The target is the ricin B lectin domain-containing protein of Coprinopsis marcescibilis.

Target sequence: MSFPTGHYFIRSVTQSPDNAIGRYVAEDRSLNPKQIVNGVVESEVQEEWIIENAGPSGYALRNAGARVGALEGKLFAFLIDDPRQFWRIVPFGDKSYRILNASDETSGWVFKQGELEQVEVKKLDQSGGEKELWVITSAER

Starting binder sequence: SYEEERKRKLRDEVEEMLEILEERRDELGEEQLRFRERAEEIQRKVERARGEEIRRVFREFQILNVRYRDAVKERRRRRRRQ

Modelled complex:
Amino acid sequence: MSFPTGHYFIRSVTQSPDNAIGRYVAEDRSLNPKQIVNGVVESEVQEEWIIENAGPSGYALRNAGARVGALEGKLFAFLIDDPRQFWRIVPFGDKSYRILNASDETSGWVFKQGELEQVEVKKLDQSGGEKELWVITSAER
Amino acid sequence: SYEEERKRKLRDEVEEMLEILEERRDELGEEQLRFRERAEEIQRKVERARGEEIRRVFREFQILNVRYRDAVKERRRRRRRQ
């Protein structure tokens, strides 16, 4: 299974109208790296994702141009000096995926419920709970 | 040069954090001093850093910054419970 390099939307499978994720637009601009948070109303997060296929290494993921990585168990967009982390995107069911740390595939993205809560990167429950699952769709029609 | 520009960006980021730490000096009580001391230590490392050290010091700073933001968030949650 592979994603061609391109533009995508990424949303939690959790049933919520605000299940998109991205950089919070109004975050304190003096603080880097930038948090990747759950969606709120339409323009409050940067919803543009680029998935870059890096072959055997996995995928590089970018949100609004910034490389995405894990730090201290949480997901960030790095405007400078990114950690160059790669991700595995693994199908689960018909239209959902797990997004795993390519260097530790027991760990992956976990949606956190609540207003502007940050996406976590932690060990996944093998039962495949909704918060561990993502919908990834092309941003081009 | 690319190395000089990266070092300058790191220096600017550390200076900005030190300003934030001073503006919020009462936010975390005693714990605030530990963050300030660590940021000042990193500031000194930035001036000596060359080559690959710059990347390592940048990472050290990013971790400190993230931990500070988490500490502030946790302290504010506790205040709301009172």

All structures and binding effects described here are predicted by computation, not measured in a laboratory.

## Mutant 1

Does Arg24→His + Gln62→Phe + Asn65→Ala reduce the binder's affinity for the target?

Prediction: No, computed affinity increases greatly. On binder helix 3, Phe62 keeps glutamine's contacts with target Pro33 and Phe78 and adds Asn32, Ile80 and Asp81. Ala65 trades a hydrogen bond to the target's Asn32 backbone for packing against Leu31, while loop position 24 loses its salt bridge to target Asp28. Broader nonpolar packing probably outweighs the lost polar contacts, though the individual effects are not separated. This mutant becomes the parent sequence.

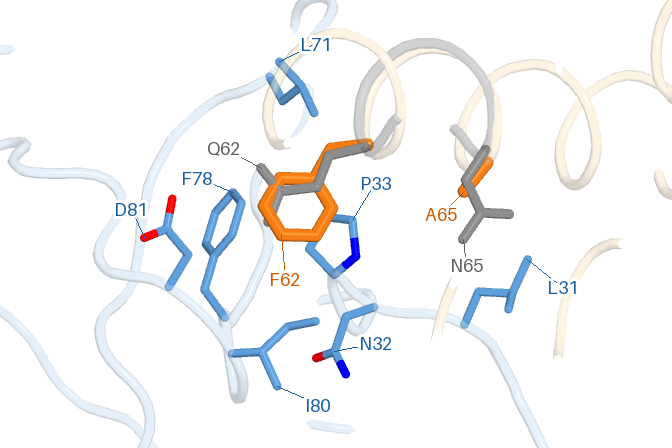
Gln62→Phe and Asn65→Ala near target Leu31, Pro33 and Phe78, with old side chains gray, new ones orange and target residues blue. Here and below, any dashes link polar atoms that lie close in one sampled model; the discussion ignores those that don't recur across predictions.

## Mutant 2

Is the Ile20→Ser + Arg59→Gly + Arg69→Ser mutant a better binder than the parent sequence?

Prediction: No, it is predicted to be far worse, with no reliable binding position. In the parent, Ile20 rests against target Leu31, Arg59 grazes target Leu71, and Arg69 hydrogen-bonds to the target backbone at Leu31 and Pro33. The smaller replacements probably remove this support, and glycine may also destabilize helix 3.

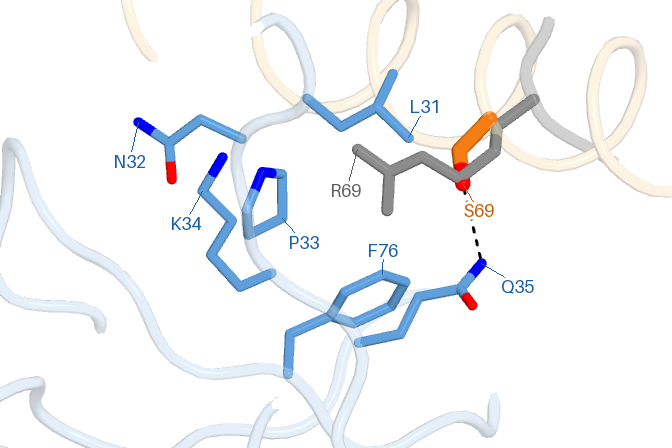
Arg69→Ser beside target Leu31, Pro33 and Gln35.

## Mutant 3

Does Met17→Val + Ala65→Tyr + Arg69→Ser strengthen or weaken binding?

Prediction: It is expected to weaken binding severely, and no convincing complex emerges. All three original binder residues contact target Leu31. Shortening two while enlarging the third may spoil the fit around that leucine.

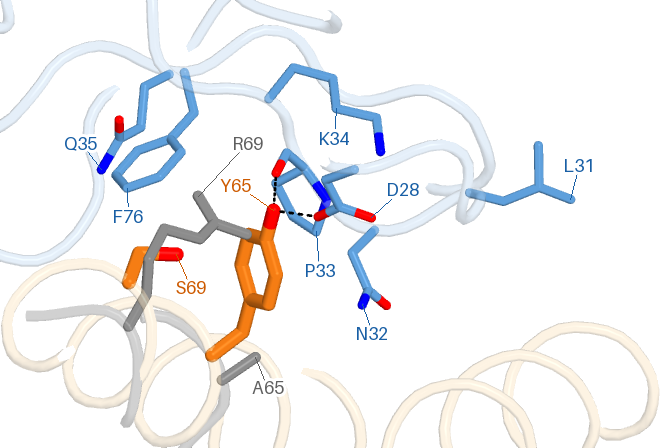
Ala65→Tyr and Arg69→Ser near target Leu31, Asn32 and Pro33.

## Mutant 4

Does Glu13→Asp leave the target bound more firmly than the parent sequence does?

Prediction: No, much less firmly in the model. Glu13, on binder helix 1, hydrogen-bonds to the target's Asn32 backbone and lies against Ile80. Aspartate only brushes them, and binder Glu16 also loses contact with target Leu31. The charge is unchanged but the side chain is one carbon shorter, so reach appears to matter.

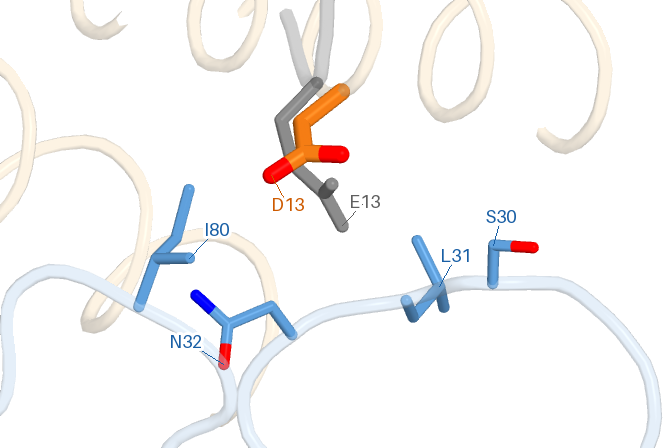
Glu13→Asp beside target Asn32 and Ile80.

## Mutant 5

Would Met17→Ile compromise the binder's hold on the target?

Prediction: Unlikely; the modelled hold stays about the same. Both hydrophobic side chains meet target Leu31 from helix 1, which may explain the tolerance. The parent sequence keeps Met17.

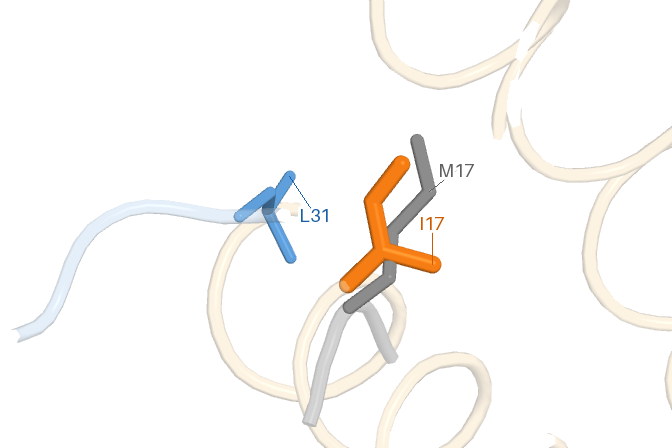
Met17→Ile next to target Leu31.

## Mutant 6

Does Phe58→His + Arg67→Lys + Asp70→His reduce affinity for the target?

Prediction: Yes, predicted affinity falls sharply, and the binder cannot be placed with confidence. On the parent's helix 3, Phe58 covers target Ile80 and Asp81, while Arg67 and Asp70 form salt bridges with target Glu72 and Lys74, respectively. Lysine preserves the positive charge, but the histidines make position 58 more polar and remove the negative charge at 70. Either could contribute.

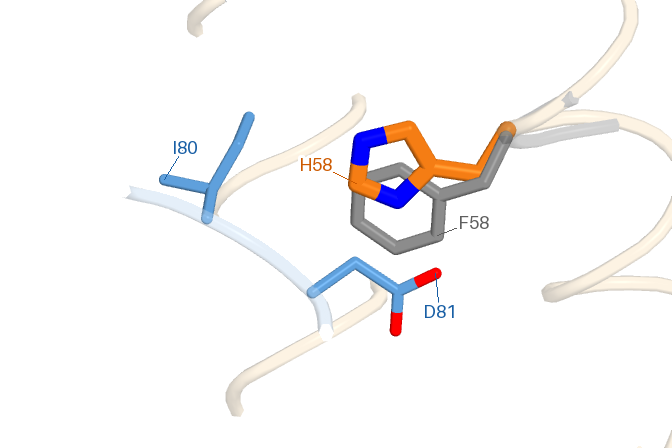
Phe58→His near target Ile80 and Asp81, with the mutant overlaid on the parent's pose.

## Mutant 7

Is the Glu13→Tyr + Glu16→Gly + Val66→Ile mutant the better binder here?

Prediction: No, it is predicted to be much worse. Binder Tyr13 touches target Asn32 but lacks glutamate's hydrogen bond to its backbone. Gly16 gives up a salt bridge to target Arg29 and packing against Leu31. Ile66 stays on target Pro33 and Phe76, exchanging Glu72 for Leu71. As in mutant 4, poorer anchoring of helix 1 is a plausible cause.

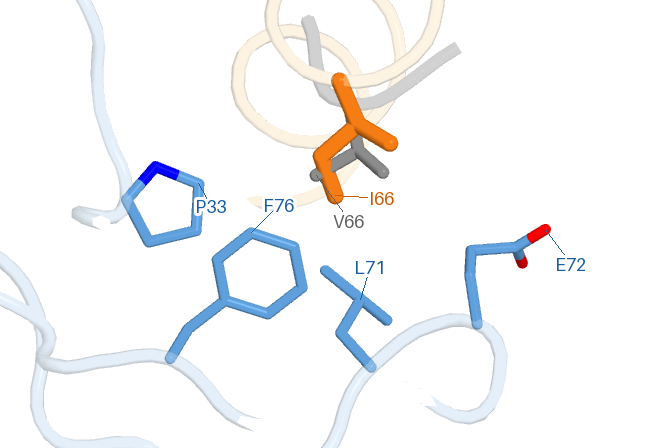
Val66→Ile among target Pro33, Leu71, Glu72 and Phe76.

## Mutant 8

Does Lys9→His + Phe58→His + Ala65→Tyr strengthen or weaken binding?

Prediction: Modelled binding weakens greatly, leaving no dependable pose. The parent's Lys9 and Phe58 both lean on target Ile80, and histidines may cover it less well. Tyrosine may also be too large for Ala65's place against target Leu31.

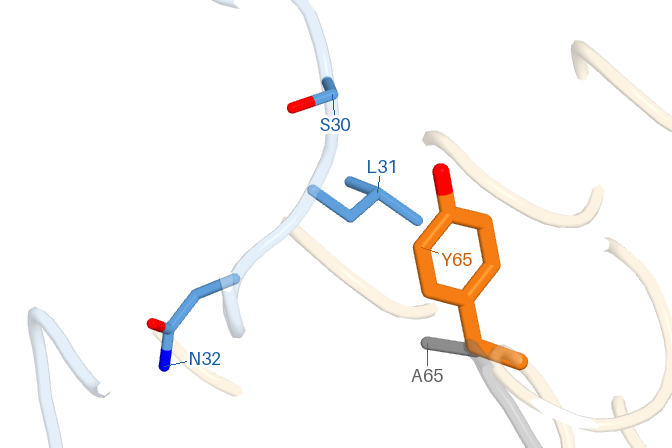
Ala65→Tyr beside target Ser30, Leu31 and Asn32.

## Mutant 9

Does Ala65→Leu + Arg67→Glu + Arg69→Tyr leave the target more firmly bound?

Prediction: No, computed binding is far less firm, and the binder's placement is uncertain. Glu67 puts a negative charge where arginine pairs with target Glu72, Leu65 may crowd target Leu31, and Tyr69 may fail to replace arginine's hydrogen bonds to the target backbone. These possible causes cannot be told apart.

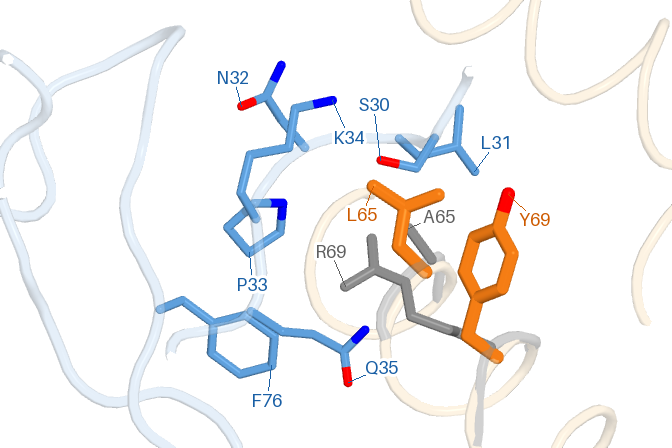
Arg69→Tyr and Ala65→Leu near target Leu31, Pro33 and Gln35, with the mutant overlaid on the parent's pose.

## Mutant 10

Would Glu16→Leu + Arg59→His + Ile63→Val compromise the binder's hold?

Prediction: Unlikely; the hold is expected to tighten. Binder Leu16 loses the salt bridge to target Arg29 but offers Leu31 a nonpolar neighbor, and binder Glu13 gains further hydrogen bonding and packing with target Asn32. His59 and Val63 only skim target Leu71. A better fit along helix 1 may explain the gain, although no substitution is tested alone. All three enter the parent sequence.

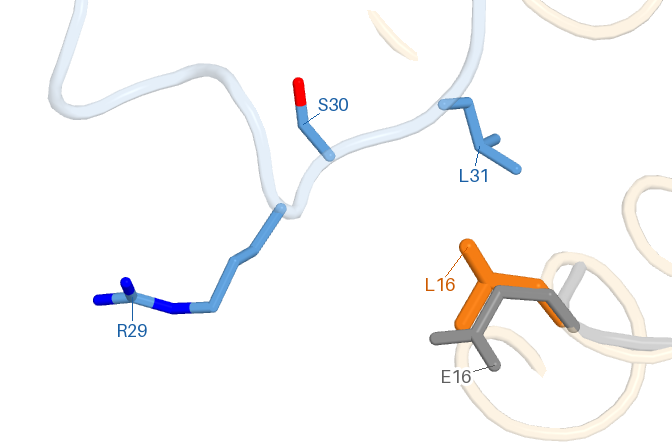
Glu16→Leu beside target Arg29, Ser30 and Leu31.

## Mutant 11

Does Arg55→Lys reduce the binder's affinity?

Prediction: No, computed affinity seems steady. On helix 3, lysine loses arginine's salt bridge to target Asp81 and hydrogen bond to the Asp82 backbone, while remaining against the like-charged target Arg84. Those polar contacts apparently add little net benefit. The parent sequence keeps Arg55.

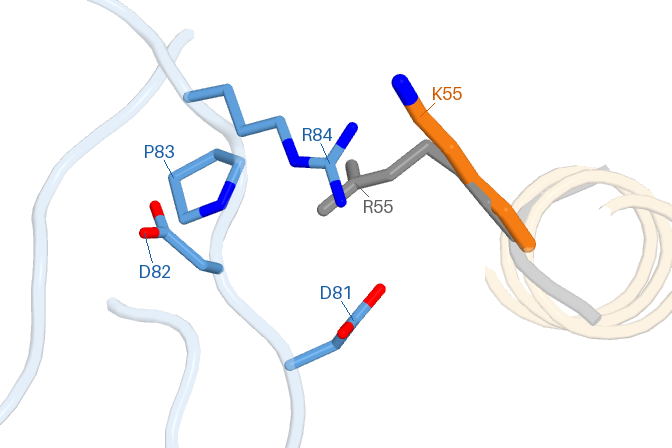
Arg55→Lys near target Asp81, Asp82 and Arg84.

## Mutant 12

Is the Arg69→Met mutant a better binder than the parent sequence?

Prediction: Yes, it is predicted to be better. Methionine replaces hydrogen bonds to the backbone of target Leu31 and Pro33 with packing against those residues, and keeps contact with Gln35. Binder Leu16 now touches target Arg29, with which binder Glu19 forms a salt bridge. A flexible, uncharged chain seems to suit the nonpolar leucine and proline. Met69 joins the parent sequence.

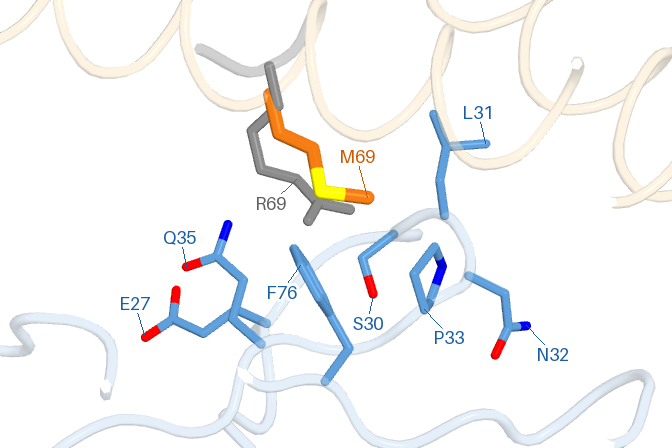
Arg69→Met beside target Leu31, Pro33 and Gln35.

## Mutant 13

Does Lys9→Met + Glu52→Gln + Arg67→Ile strengthen or weaken binding?

Prediction: It is expected to weaken binding. Binder Met9 still meets target Ile80, and position 52 has no lasting target contact either way. Ile67 loses the salt bridge to target Glu72, the likeliest cause, though binder Met69 and Arg55 also lose packing against target Pro33 and Arg84, respectively.

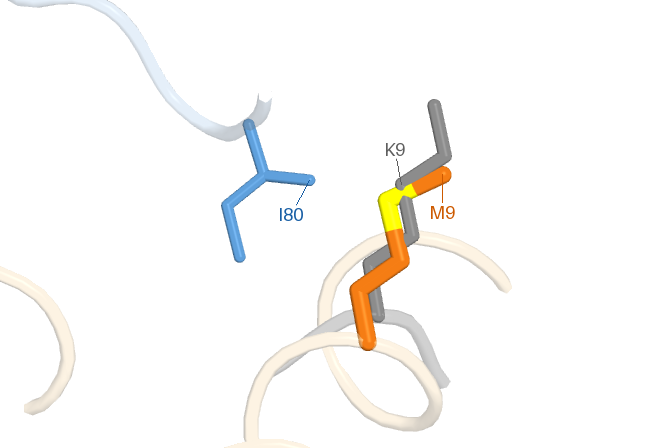
Lys9→Met next to target Ile80.

## Mutant 14

Does Glu52→Ala + Arg55→Asn + Lys73→Glu leave the target bound more firmly than the parent sequence does?

Prediction: No, about as firmly in the model. Binder Ala52 makes no stable target contact, Asn55 retains only a glancing one with target Arg84, and Glu73 loses lysine's hydrogen bond to target Gln35. The lost interactions appear dispensable, and the parent sequence is unchanged.

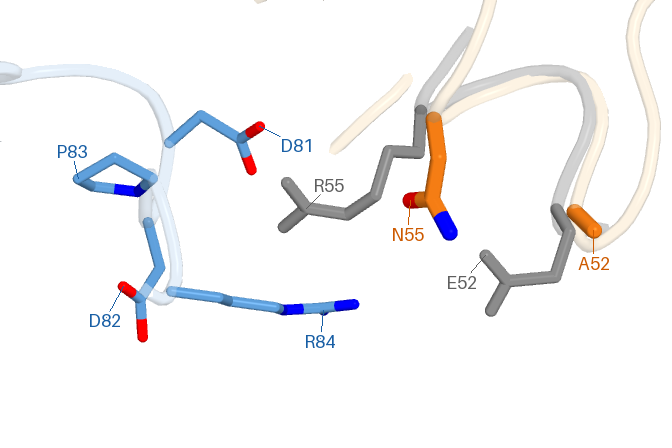
Arg55→Asn and Glu52→Ala, shown with target Asp81, Asp82 and Arg84.

## Mutant 15

Would Phe62→Val compromise the binder's hold?

Prediction: Yes, the predicted hold is badly compromised, with no trustworthy pose. The binder's phenyl ring spans target Asn32, Pro33, Phe78, Ile80 and Asp81. Valine is also hydrophobic but is probably too short to bridge these two stretches of the target. This single substitution supports a role for Phe62 in mutant 1's gain.

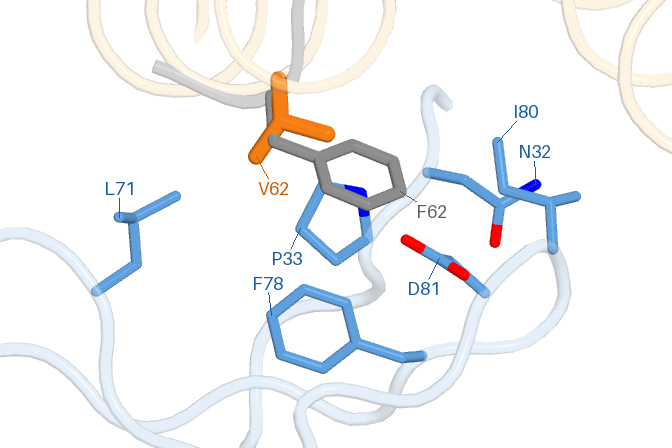
Phe62→Val among target Asn32, Pro33, Phe78, Ile80 and Asp81.

## Mutant 16

Does Phe58→Trp + Ala65→Ile + Val66→Tyr reduce affinity for the target?

Prediction: Yes, computed affinity drops steeply, and no clear binding arrangement remains. Each substitution enlarges a binder residue already seated against the target: Phe58 on Ile80 and Asp81, Ala65 on Leu31, and Val66 on Pro33, Glu72 and Phe76. Overcrowding is a reasonable inference.

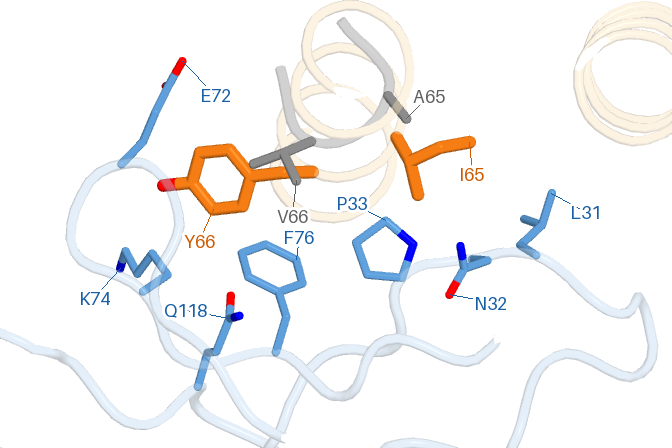
Val66→Tyr and Ala65→Ile near target Leu31, Pro33, Glu72 and Phe76.

## What the predictions favor

The best design is mutant 12, predicted to bind far better than the start. It carries Glu16→Leu + Arg24→His + Arg59→His + Gln62→Phe + Ile63→Val + Asn65→Ala + Arg69→Met.

Final binder sequence: SYEEERKRKLRDEVELMLEILEEHRDELGEEQLRFRERAEEIQRKVERARGEEIRRVFHEFFVLAVRYMDAVKERRRRRRRQ

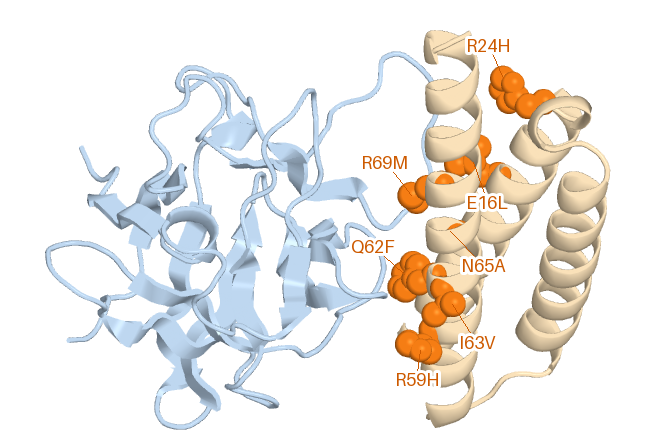
The final complex, with the target pale blue, the binder pale orange and side chains that differ from the start as orange spheres.

The predictions favor close, largely nonpolar coverage of the target's Leu31–Pro33 loop and nearby Phe76, Phe78 and Ile80 by binder helices 1 and 3. Single substitutions in the binder give the clearest guidance: an aromatic ring at 62, flexible methionine at 69, and glutamate at 13, long enough to reach the target's Asn32 backbone.

Combined substitutions suggest, less certainly, keeping hydrophobic binder residues at 16, 17 and 20 around target Leu31, along with Phe58, a small Ala65 and a compact Val66. They also favor retaining binder Arg67 and Asp70 opposite target Glu72 and Lys74. Binder positions 52, 55 and 73 appear more forgiving.

The models disfavor shortening binder residue 13 or 62. Every mutant that enlarges Ala65, puts serine or tyrosine at 69, or removes the positive charge at 67 also fares worse, though always alongside other substitutions.